# Shaping a minibinder against aspartate 1-decarboxylase

The starting design is a helical minibinder of 93 residues, set with its first helix against bacterial aspartate 1-decarboxylase. Every structure and outcome described here is computed, not measured.

Target: MQLKTLLKSKLHHGRITYANPDYVGSIEIDADLLRAVGIEDGELVHIWAVDHKSRIQTYAFSGPKGVIGLNGGAAHFFEKGDRIIIAAFALADEPVTPKLSSWAITTRLSATSVHSPS

Starting binder: SEEEYNEMRNELMEARMLLAGLSPGKAEDLPYAQQALREAAENGPEGAEEALRRLERAVERLDELIRETGDPDEAERYREARDHIRRVIRRLQ

The two are predicted to dock like this:
């Protein structure tokens, strides 16, 4: 049996809503976004800045609507307002179909109750 | 206060970290309790009552898991998570 590390989940173009080195945890992410791409609490994620050089690995935990927050040591690598990509990987001996989404698409669908279709 | 919210949030995150990987969905009340605590800090005391209700259910669930598990290492992680949650409950009362 040969295990490969394959892309499982990817979330595009989120913006950091807070970075607090005094908070416990690693990255807190809107629960609806995590569910949309199949990331569970405690999973290892890679976080890549879009507009600068920072790339880290940390754990993801679900949080309130609209939150993308860096906690503890991870907070030193990013600032509020930074665009990021979040990616998760799986060890698998069979093909994995990755779940991909973007922040704008997911949050727009969540707001359909107040949205006018035109 | 904001400092009290931060301390309670950190306690709940410790509990969630202890529970991660043991069983999917076993800590479902904790994210909702954290959201309710944030709302209480921003908007008034109704969130504190919701958080307390959620945290009490989480303790009950952990008590069940402690009784059911045959793994002493899991039981200790559940008890430690419960201790963190009980500290938040005490702050809310």
């Amino acid at each position: 049996m040969q295990l490969k590390t394959l892309l499982k989940s990817k979330l595009h173009h989120g913006r950091i809503t807070y970075a607090n080195p005094d908070y416990v945890g690693s990255i807190e992410i809107d629960a609806d976004l995590l569910r949309a791409v199949g990331i569970e609490d405690g999973e290892l994620v890679h976080i890549w800045a879009v507009d600068h050089k920072s790339r880290i690995q940390t754990y993801a935990f679900s949080g309130p609507k609209g939150v993308i927050g860096l906690n503890g040591g991870a907070a030193h690598f990013f600032e509020k307002g930074d665009r990021i990509i979040i990616a998760a990987f799986a060890l698998a001996d069979e093909p994995v179909t990755p779940k991909l989404s973007s922040w704008a698409i997911t949050t727009r669908l969540s707001a359909t109750s107040v949205h006018s279709p035109s | 206060s904001e400092e009290e919210y931060n301390e309670m949030r950190n306690e709940l995150m410790e509990a969630r970290m202890l529970l991660a990987g043991l069983s999917p969905g076993k800590a479902e009340d904790l994210p909702y309790a954290q959201q309710a605590l944030r709302e209480a800090a921003e908007n008034g005391p109704e969130g504190a009552e919701e958080a307390l209700r959620r945290l009490e259910r989480a303790v009950e669930r952990l008590d069940e898991l402690i009784r059911e598990t045959g793994d002493p290492d899991e039981a200790e992680r559940y008890r430690e998570a419960r201790d963190h949650i009980r500290r938040v409950i005490r702050r809310l009362q």

The binder's N6, R9, N10, M13 and E14 gather around the target's Y23–V24 loop, while its M13, R16, M17 and A20 lie against target F61. Binder R9 and R16 form salt bridges with target E28 and D41, respectively. Throughout, edited residues belong to the binder and their contact partners to the target.

## Trial 1

What does N6→D/M13→W/A20→L/G47→P do? N6 hydrogen-bonds to target Y23, M13 touches V24 and F61, A20 touches F61, and G47 has no lasting contact.

Result: The edits are predicted to strengthen binding and are kept. The binder shifts, and R16 replaces R9 as partner to target E28. W13 spreads across Y23, E28, F61 and N71, and L20 meets D41, G42 and F61. Burying more surface plausibly outweighs placing D6 near the like-charged target D22.

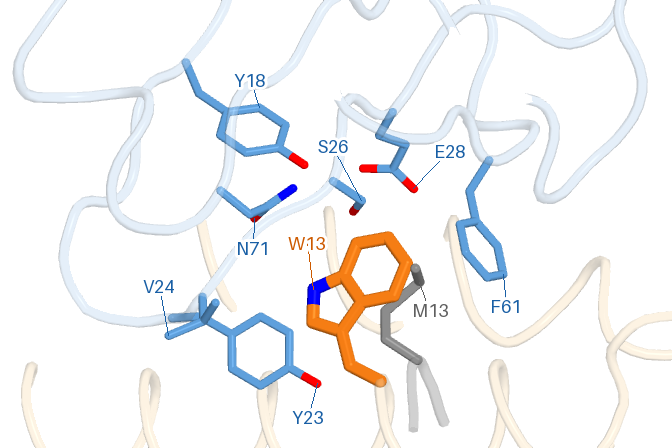
M13→W near target Y23, E28, F61 and N71, with the old side chain gray, the new one orange and target residues blue. Throughout, dashed lines are the polar contacts of just the one model drawn; some don't hold up in repeat predictions, and the text doesn't count them.

## Trial 2

How does W13→Y/E14→D/R16→F/L20→W compare with this new best? W13 and L20 both cover target F61, E14 grazes Y23, and R16 pairs with E28 and hydrogen-bonds to the S62 backbone.

Result: The predicted effect is strongly negative, with no reliable placement of the binder. Phenylalanine cannot supply arginine's charge or hydrogen bonds, which is one possible cause.

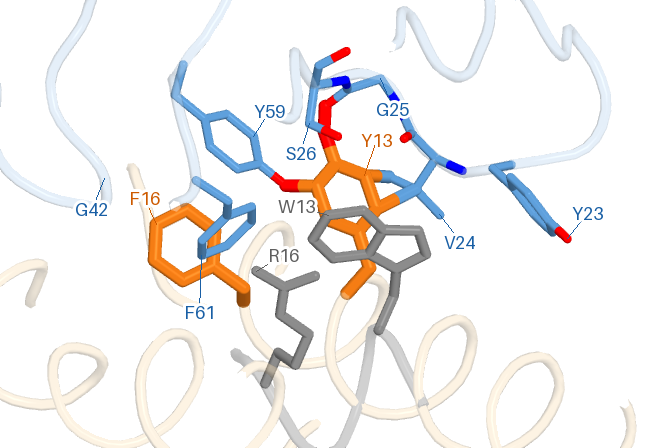
W13→Y/R16→F near target Y23, V24 and F61.

## Trial 3

What follows from R9→E/E14→M/M17→Q/R38→Q? R9 now lacks a regular partner, E14 brushes target Y23, M17 lies against F61, and R38 touches Y18 and pairs with E28.

Result: Predicted binding weakens sharply, and the binder's position becomes uncertain. Removing positive charge and adding glutamate may suit this acidic surface poorly.

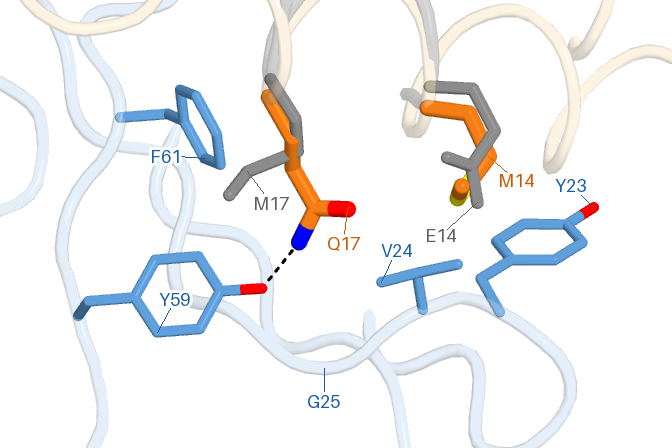
M17→Q/E14→M near target Y23, Y59 and F61.

## Trial 4

Next comes D6→N/W13→M/E14→S/R16→N. D6 sits near target D22, E14 skims Y23, and W13 and R16 both contact E28 and F61. What happens?

Result: The set is predicted to weaken binding greatly, leaving no dependable arrangement. Losing the broad ring and the salt bridge probably outweighs any relief of repulsion at position 6.

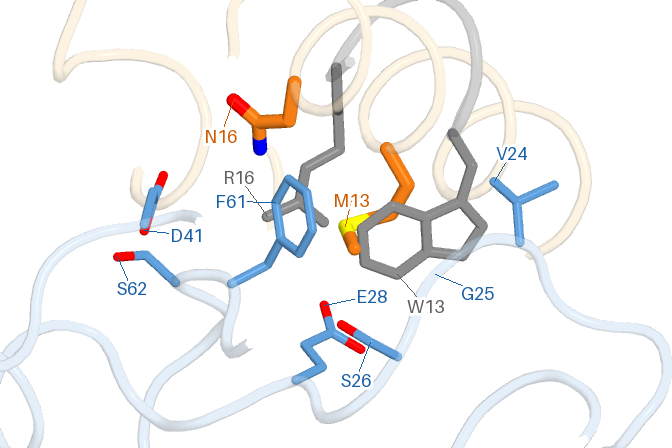
W13→M/R16→N near target E28, F61 and S62.

## Trial 5

N10 rests against target Y23, while R38 meets Y18 and E28. What does N10→D/R38→L bring?

Result: The predicted effect is heavily negative, and no trustworthy complex emerges. Leucine cannot pair with target E28, and aspartate adds negative charge beside a loop that already carries D22. Either could matter.

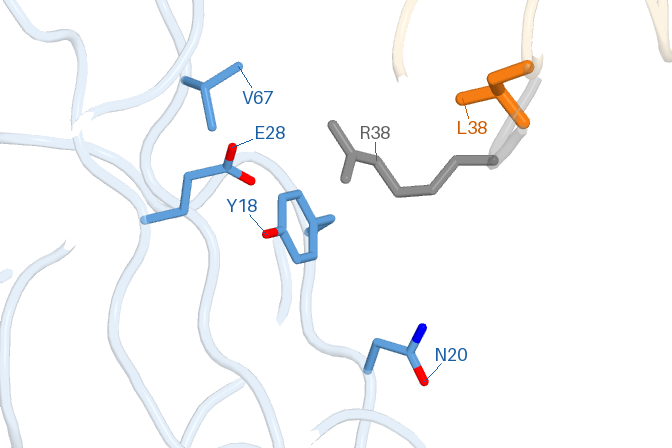
R38→L near target Y18 and E28.

## Trial 6

In M17→H/P24→Y/A41→K/R61→E, only M17 has a lasting contact, with target F61. How does the set fare?

Result: It is predicted to strengthen binding and becomes the best design so far. H17 keeps the F61 contact and also lies against and hydrogen-bonds to Y59. A polar ring plausibly suits this aromatic pair. The other new residues form no lasting target contacts, though they could contribute indirectly.

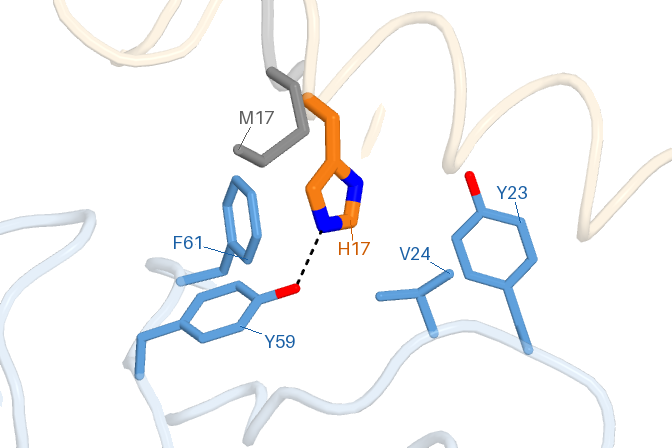
M17→H near target Y59 and F61.

## Trial 7

Binder R9 now hydrogen-bonds to target N20, and E14 to Y23. What comes of R9→I/E14→V?

Result: The predicted effect is positive, and both edits carry forward. I9 settles against Y23, and V14 lightly touches V24. Binder D6 leaves the vicinity of target D22 and hydrogen-bonds to Y23, while N10 regains a starting hydrogen bond to the V24 backbone. The compact nonpolar residues may let the helix fit this loop better.

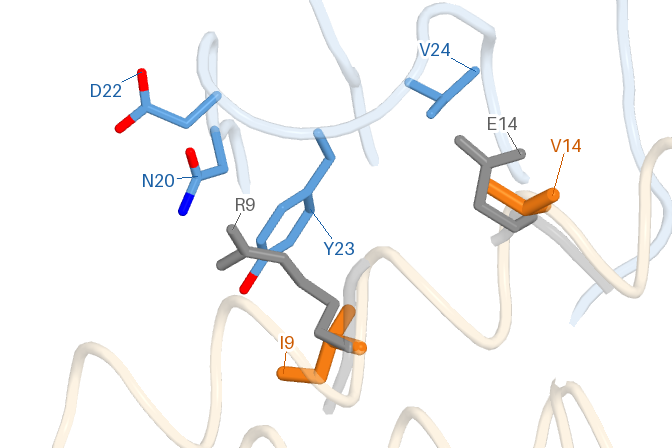
R9→I/E14→V near target N20, Y23 and V24.

## Trial 8

What about I9→L/N10→S/W13→R/H17→Q? I9, N10 and W13 all touch target Y23, and W13 and H17 share V24 and F61.

Result: Binding is predicted to be far weaker, with no convincing fit. Exchanging both rings for flexible polar chains probably leaves the target's hydrophobic patch poorly covered.

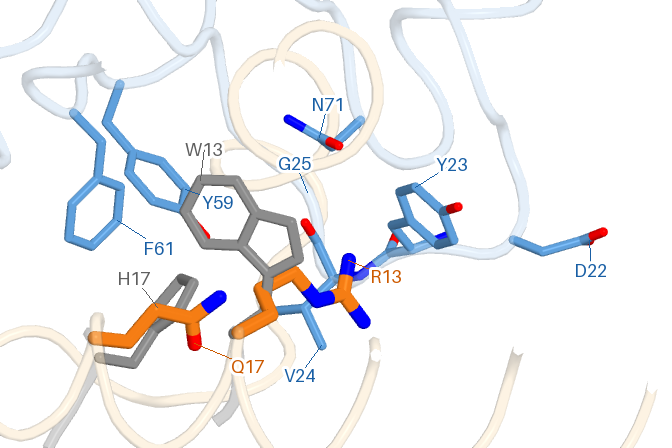
W13→R/H17→Q, overlaid on the earlier pose, near target Y23, Y59 and F61.

## Trial 9

W13 spans target Y23 to F61, P31 rests against P64, V14 grazes V24, and K41 brushes N20 and Y23. Where does W13→L/V14→A/P31→Q/K41→E lead?

Result: The edits are predicted to weaken binding severely, and the binder finds no clear position. Leucine is hydrophobic but may be too small to replace tryptophan, although the other edits confound that reading.

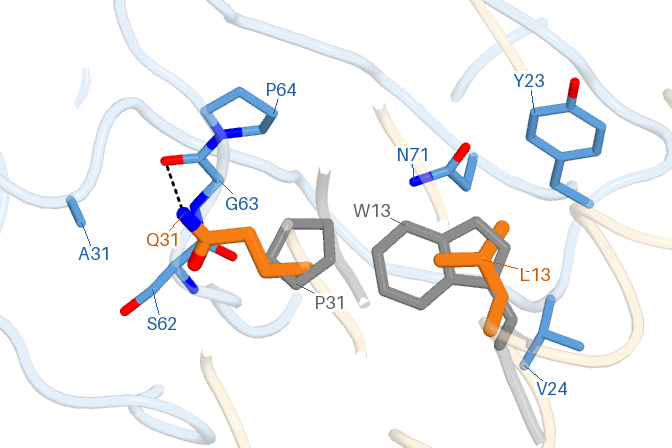
W13→L/P31→Q near target Y23, V24 and P64.

## Trial 10

Binder G25 only skims target D41, and D29 has no regular partner. What is the effect of G25→D/D29→N?

Result: The predicted effect is strongly negative. Neither new residue engages the target, but the binder shifts, its W13 loses target Y23, and its K26 loses a salt bridge to target E40. Aspartate may be repelled by that acidic loop, or the binder's own loop may need glycine's flexibility.

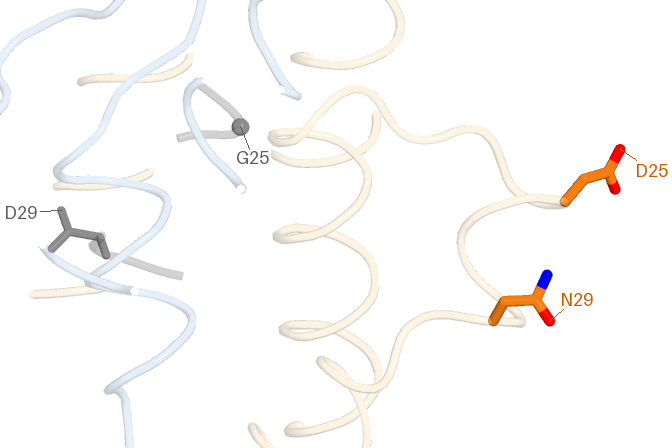
G25→D/D29→N, with the old binder overlaid on the new pose and no target residue near enough to draw.

## Trial 11

What does D6→N/W13→M/H17→M/E46→P yield? D6 hydrogen-bonds to target Y23, W13 and H17 cover V24 and F61, and E46 lacks a stable contact.

Result: Predicted binding falls steeply, and the placement is unreliable. The restored methionines offer less flat surface than the rings and give up H17's hydrogen bond to target Y59. Proline could also disturb the third helix.

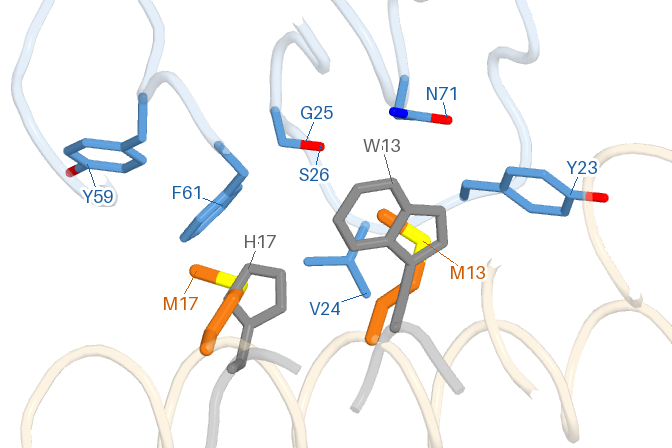
W13→M/H17→M near target V24, Y59 and F61.

## Trial 12

I9 and N10 both lie against target Y23, and N10 hydrogen-bonds to the V24 backbone. How does I9→E/N10→I fare?

Result: The pair is predicted to weaken binding greatly, without a credible docked arrangement. Isoleucine's side chain cannot hydrogen-bond, and glutamate may be unwelcome near target D22.

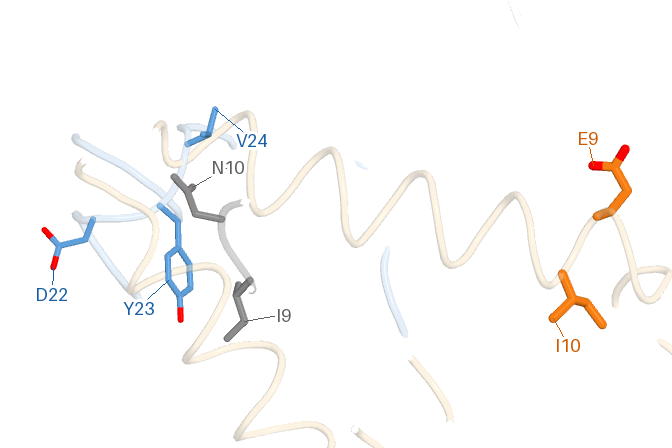
N10→I/I9→E, overlaid on the earlier pose, near target D22, Y23 and V24.

## Trial 13

D6 hydrogen-bonds to target Y23, and Q34 grazes E28. What follows from D6→Q/Q34→E?

Result: The predicted effect is sharply negative, and the binder's position is unresolved. The new glutamate could repel target E28, while the longer, neutral glutamine may not reproduce aspartate's bond to Y23.

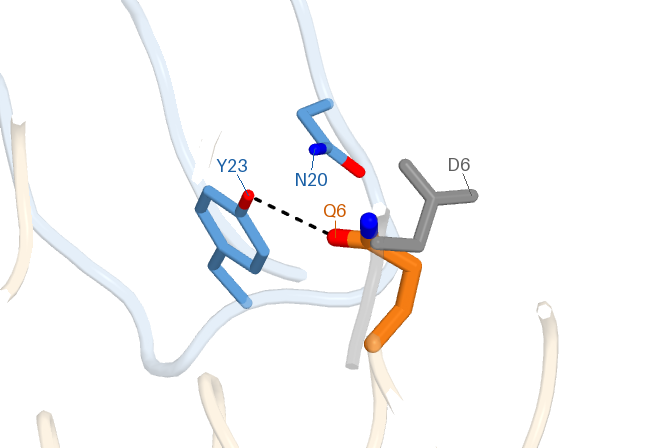
D6→Q near target N20 and Y23.

## Trial 14

What happens with I9→S/P31→L? I9 leans on target Y23, and P31 on P64.

Result: Much weaker binding is predicted, with no dependable complex. Serine offers Y23 little nonpolar surface, and replacing proline may change how the start of the second helix meets P64.

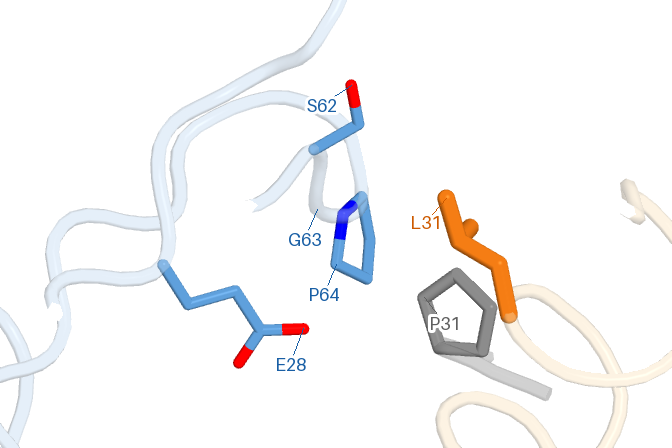
P31→L near target S62, G63 and P64.

## Trial 15

R16 bonds with target E28 and the S62 backbone, while L20 nestles against D41, G42 and F61. How does R16→L/L20→Y compare?

Result: These edits are predicted to weaken binding heavily, leaving the fit in doubt. Leucine cannot make arginine's polar bonds, and tyrosine may be too bulky at position 20.

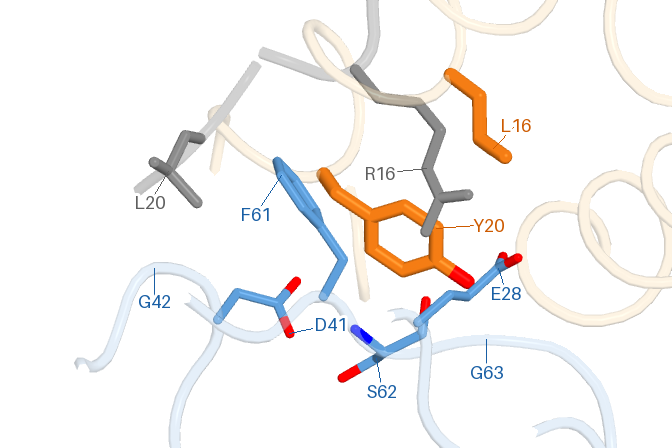
L20→Y/R16→L, overlaid on the earlier pose, near target E28, D41 and F61.

## Trial 16

D6 hydrogen-bonds to target Y23, and R38 contacts Y18 and E28. What do the conservative swaps D6→N/R38→K do?

Result: The predicted effect is negative. N6 only brushes Y23. K38 hydrogen-bonds to Y18 and touches Y23, but lacks the E28 salt bridge. Binder K41 gains a hydrogen bond to target Y23, which apparently does not compensate.

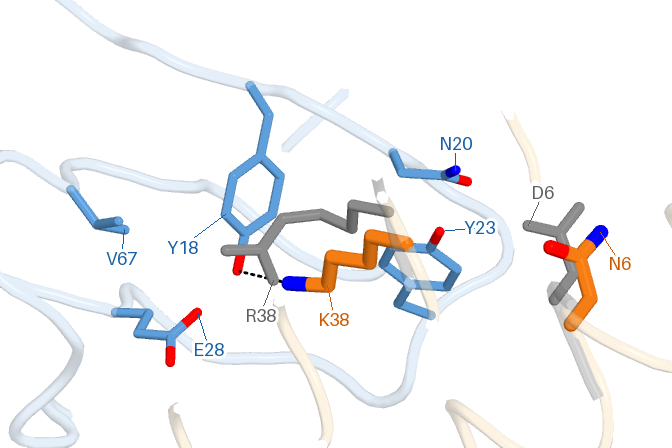
R38→K/D6→N near target Y18, Y23 and E28.

## Trial 17

K26 and R38 pair with target E40 and E28, P31 touches P64, and K41 skims N20 and Y23. What comes of K26→V/P31→R/R38→F/K41→R?

Result: Predicted binding weakens substantially. V26 and F38 find no lasting partners, R31 meets S62 and G63, and R41 grazes Y23. Binder Y32 loses its hold on target P64 and the K65 backbone. That loss and the missing salt bridges are likely contributors.

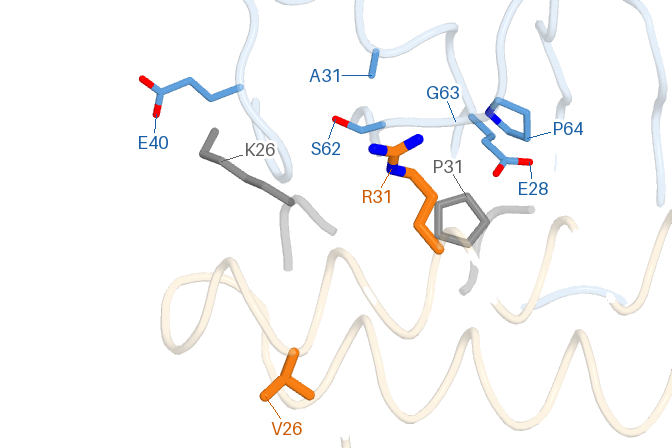
P31→R/K26→V near target E40, S62, G63 and P64.

## Trial 18

How does V14→I/L20→F/K26→R/R38→K fare? V14 grazes target V24, L20 meets D41, G42 and F61, and K26 and R38 pair with E40 and E28.

Result: The set is predicted to weaken binding by a wide margin. I14 and F20 keep their predecessors' partners, but R26 has none and K38 touches only Y23. Both salt bridges vanish despite the preserved charges, suggesting that side-chain shape matters too.

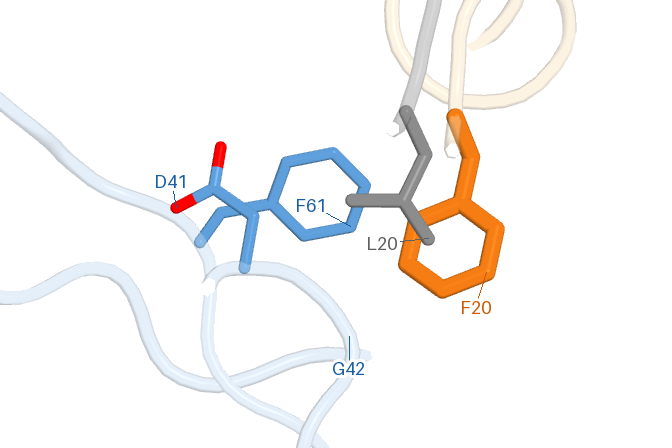
L20→F near target D41, G42 and F61.

## Trial 19

D6 hydrogen-bonds to target Y23, Y32 holds P64 and the K65 backbone, R38 meets Y18 and E28, and K41 brushes N20 and Y23. What does D6→I/Y32→N/R38→K/K41→L give?

Result: The predicted effect is strongly negative. K38 does pair with E28 here, but I6, N32 and L41 make only glancing contacts, and binder W13 loses target Y23. Looser holds on Y23 and P64 may explain the decline.

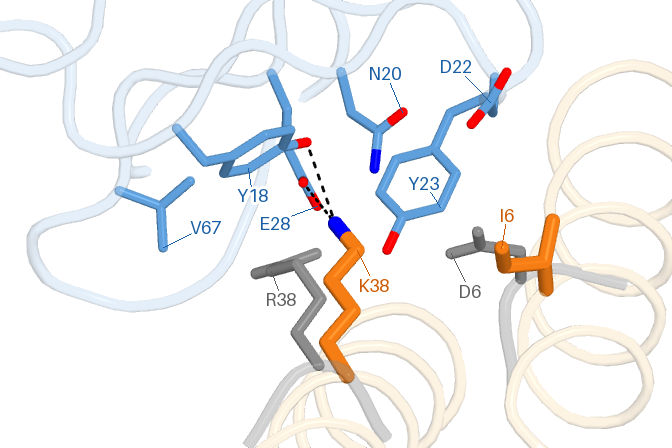
R38→K/D6→I near target Y18, Y23 and E28.

## What this target wants

The overall best is the design from trial 7, which also carries the edits of trials 1 and 6. It is predicted to bind far better than the start, with a confidently modelled interface.

Final binder: SEEEYDEMINELWVARHLLLGLSYGKAEDLPYAQQALREAKENGPEPAEEALRRLERAVEELDELIRETGDPDEAERYREARDHIRRVIRRLQ

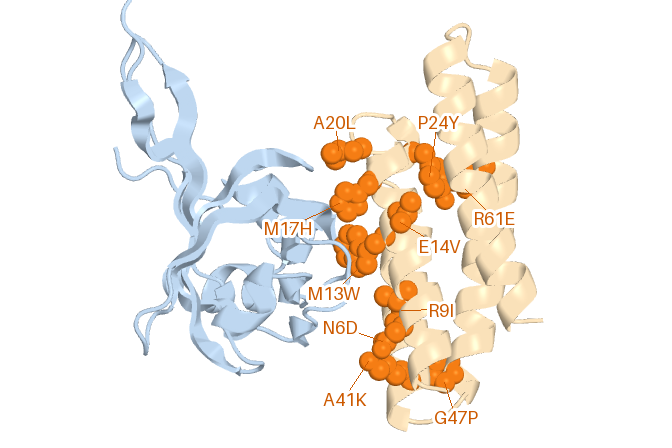
The final complex, with the target pale blue, the binder pale orange and side chains that differ from the start as orange spheres.

Every trial combines edits, so individual preferences remain inferences. At the centre, the predictions favor rings over the target's V24 and F61: a broad tryptophan at binder position 13, and a histidine at 17 that also hydrogen-bonds to Y59. A medium-sized leucine at 20 adjoins them. The target's Y23–V24 loop suits a branched nonpolar I9 alongside short hydrogen-bonding D6 and N10.

Around this centre, the predictions favor positive charges of suitable shape: binder R16 and R38 for target E28, and K26 for target E40. Binder P31, Y32 and Q35 supply the contact with target P64.

The predictions argue against shrinking W13, enlarging L20, removing those salt bridges or adding acidic residues near target D22, E28 and D41. Even swaps that preserve charge deserve caution, because they can lose the modelled contact.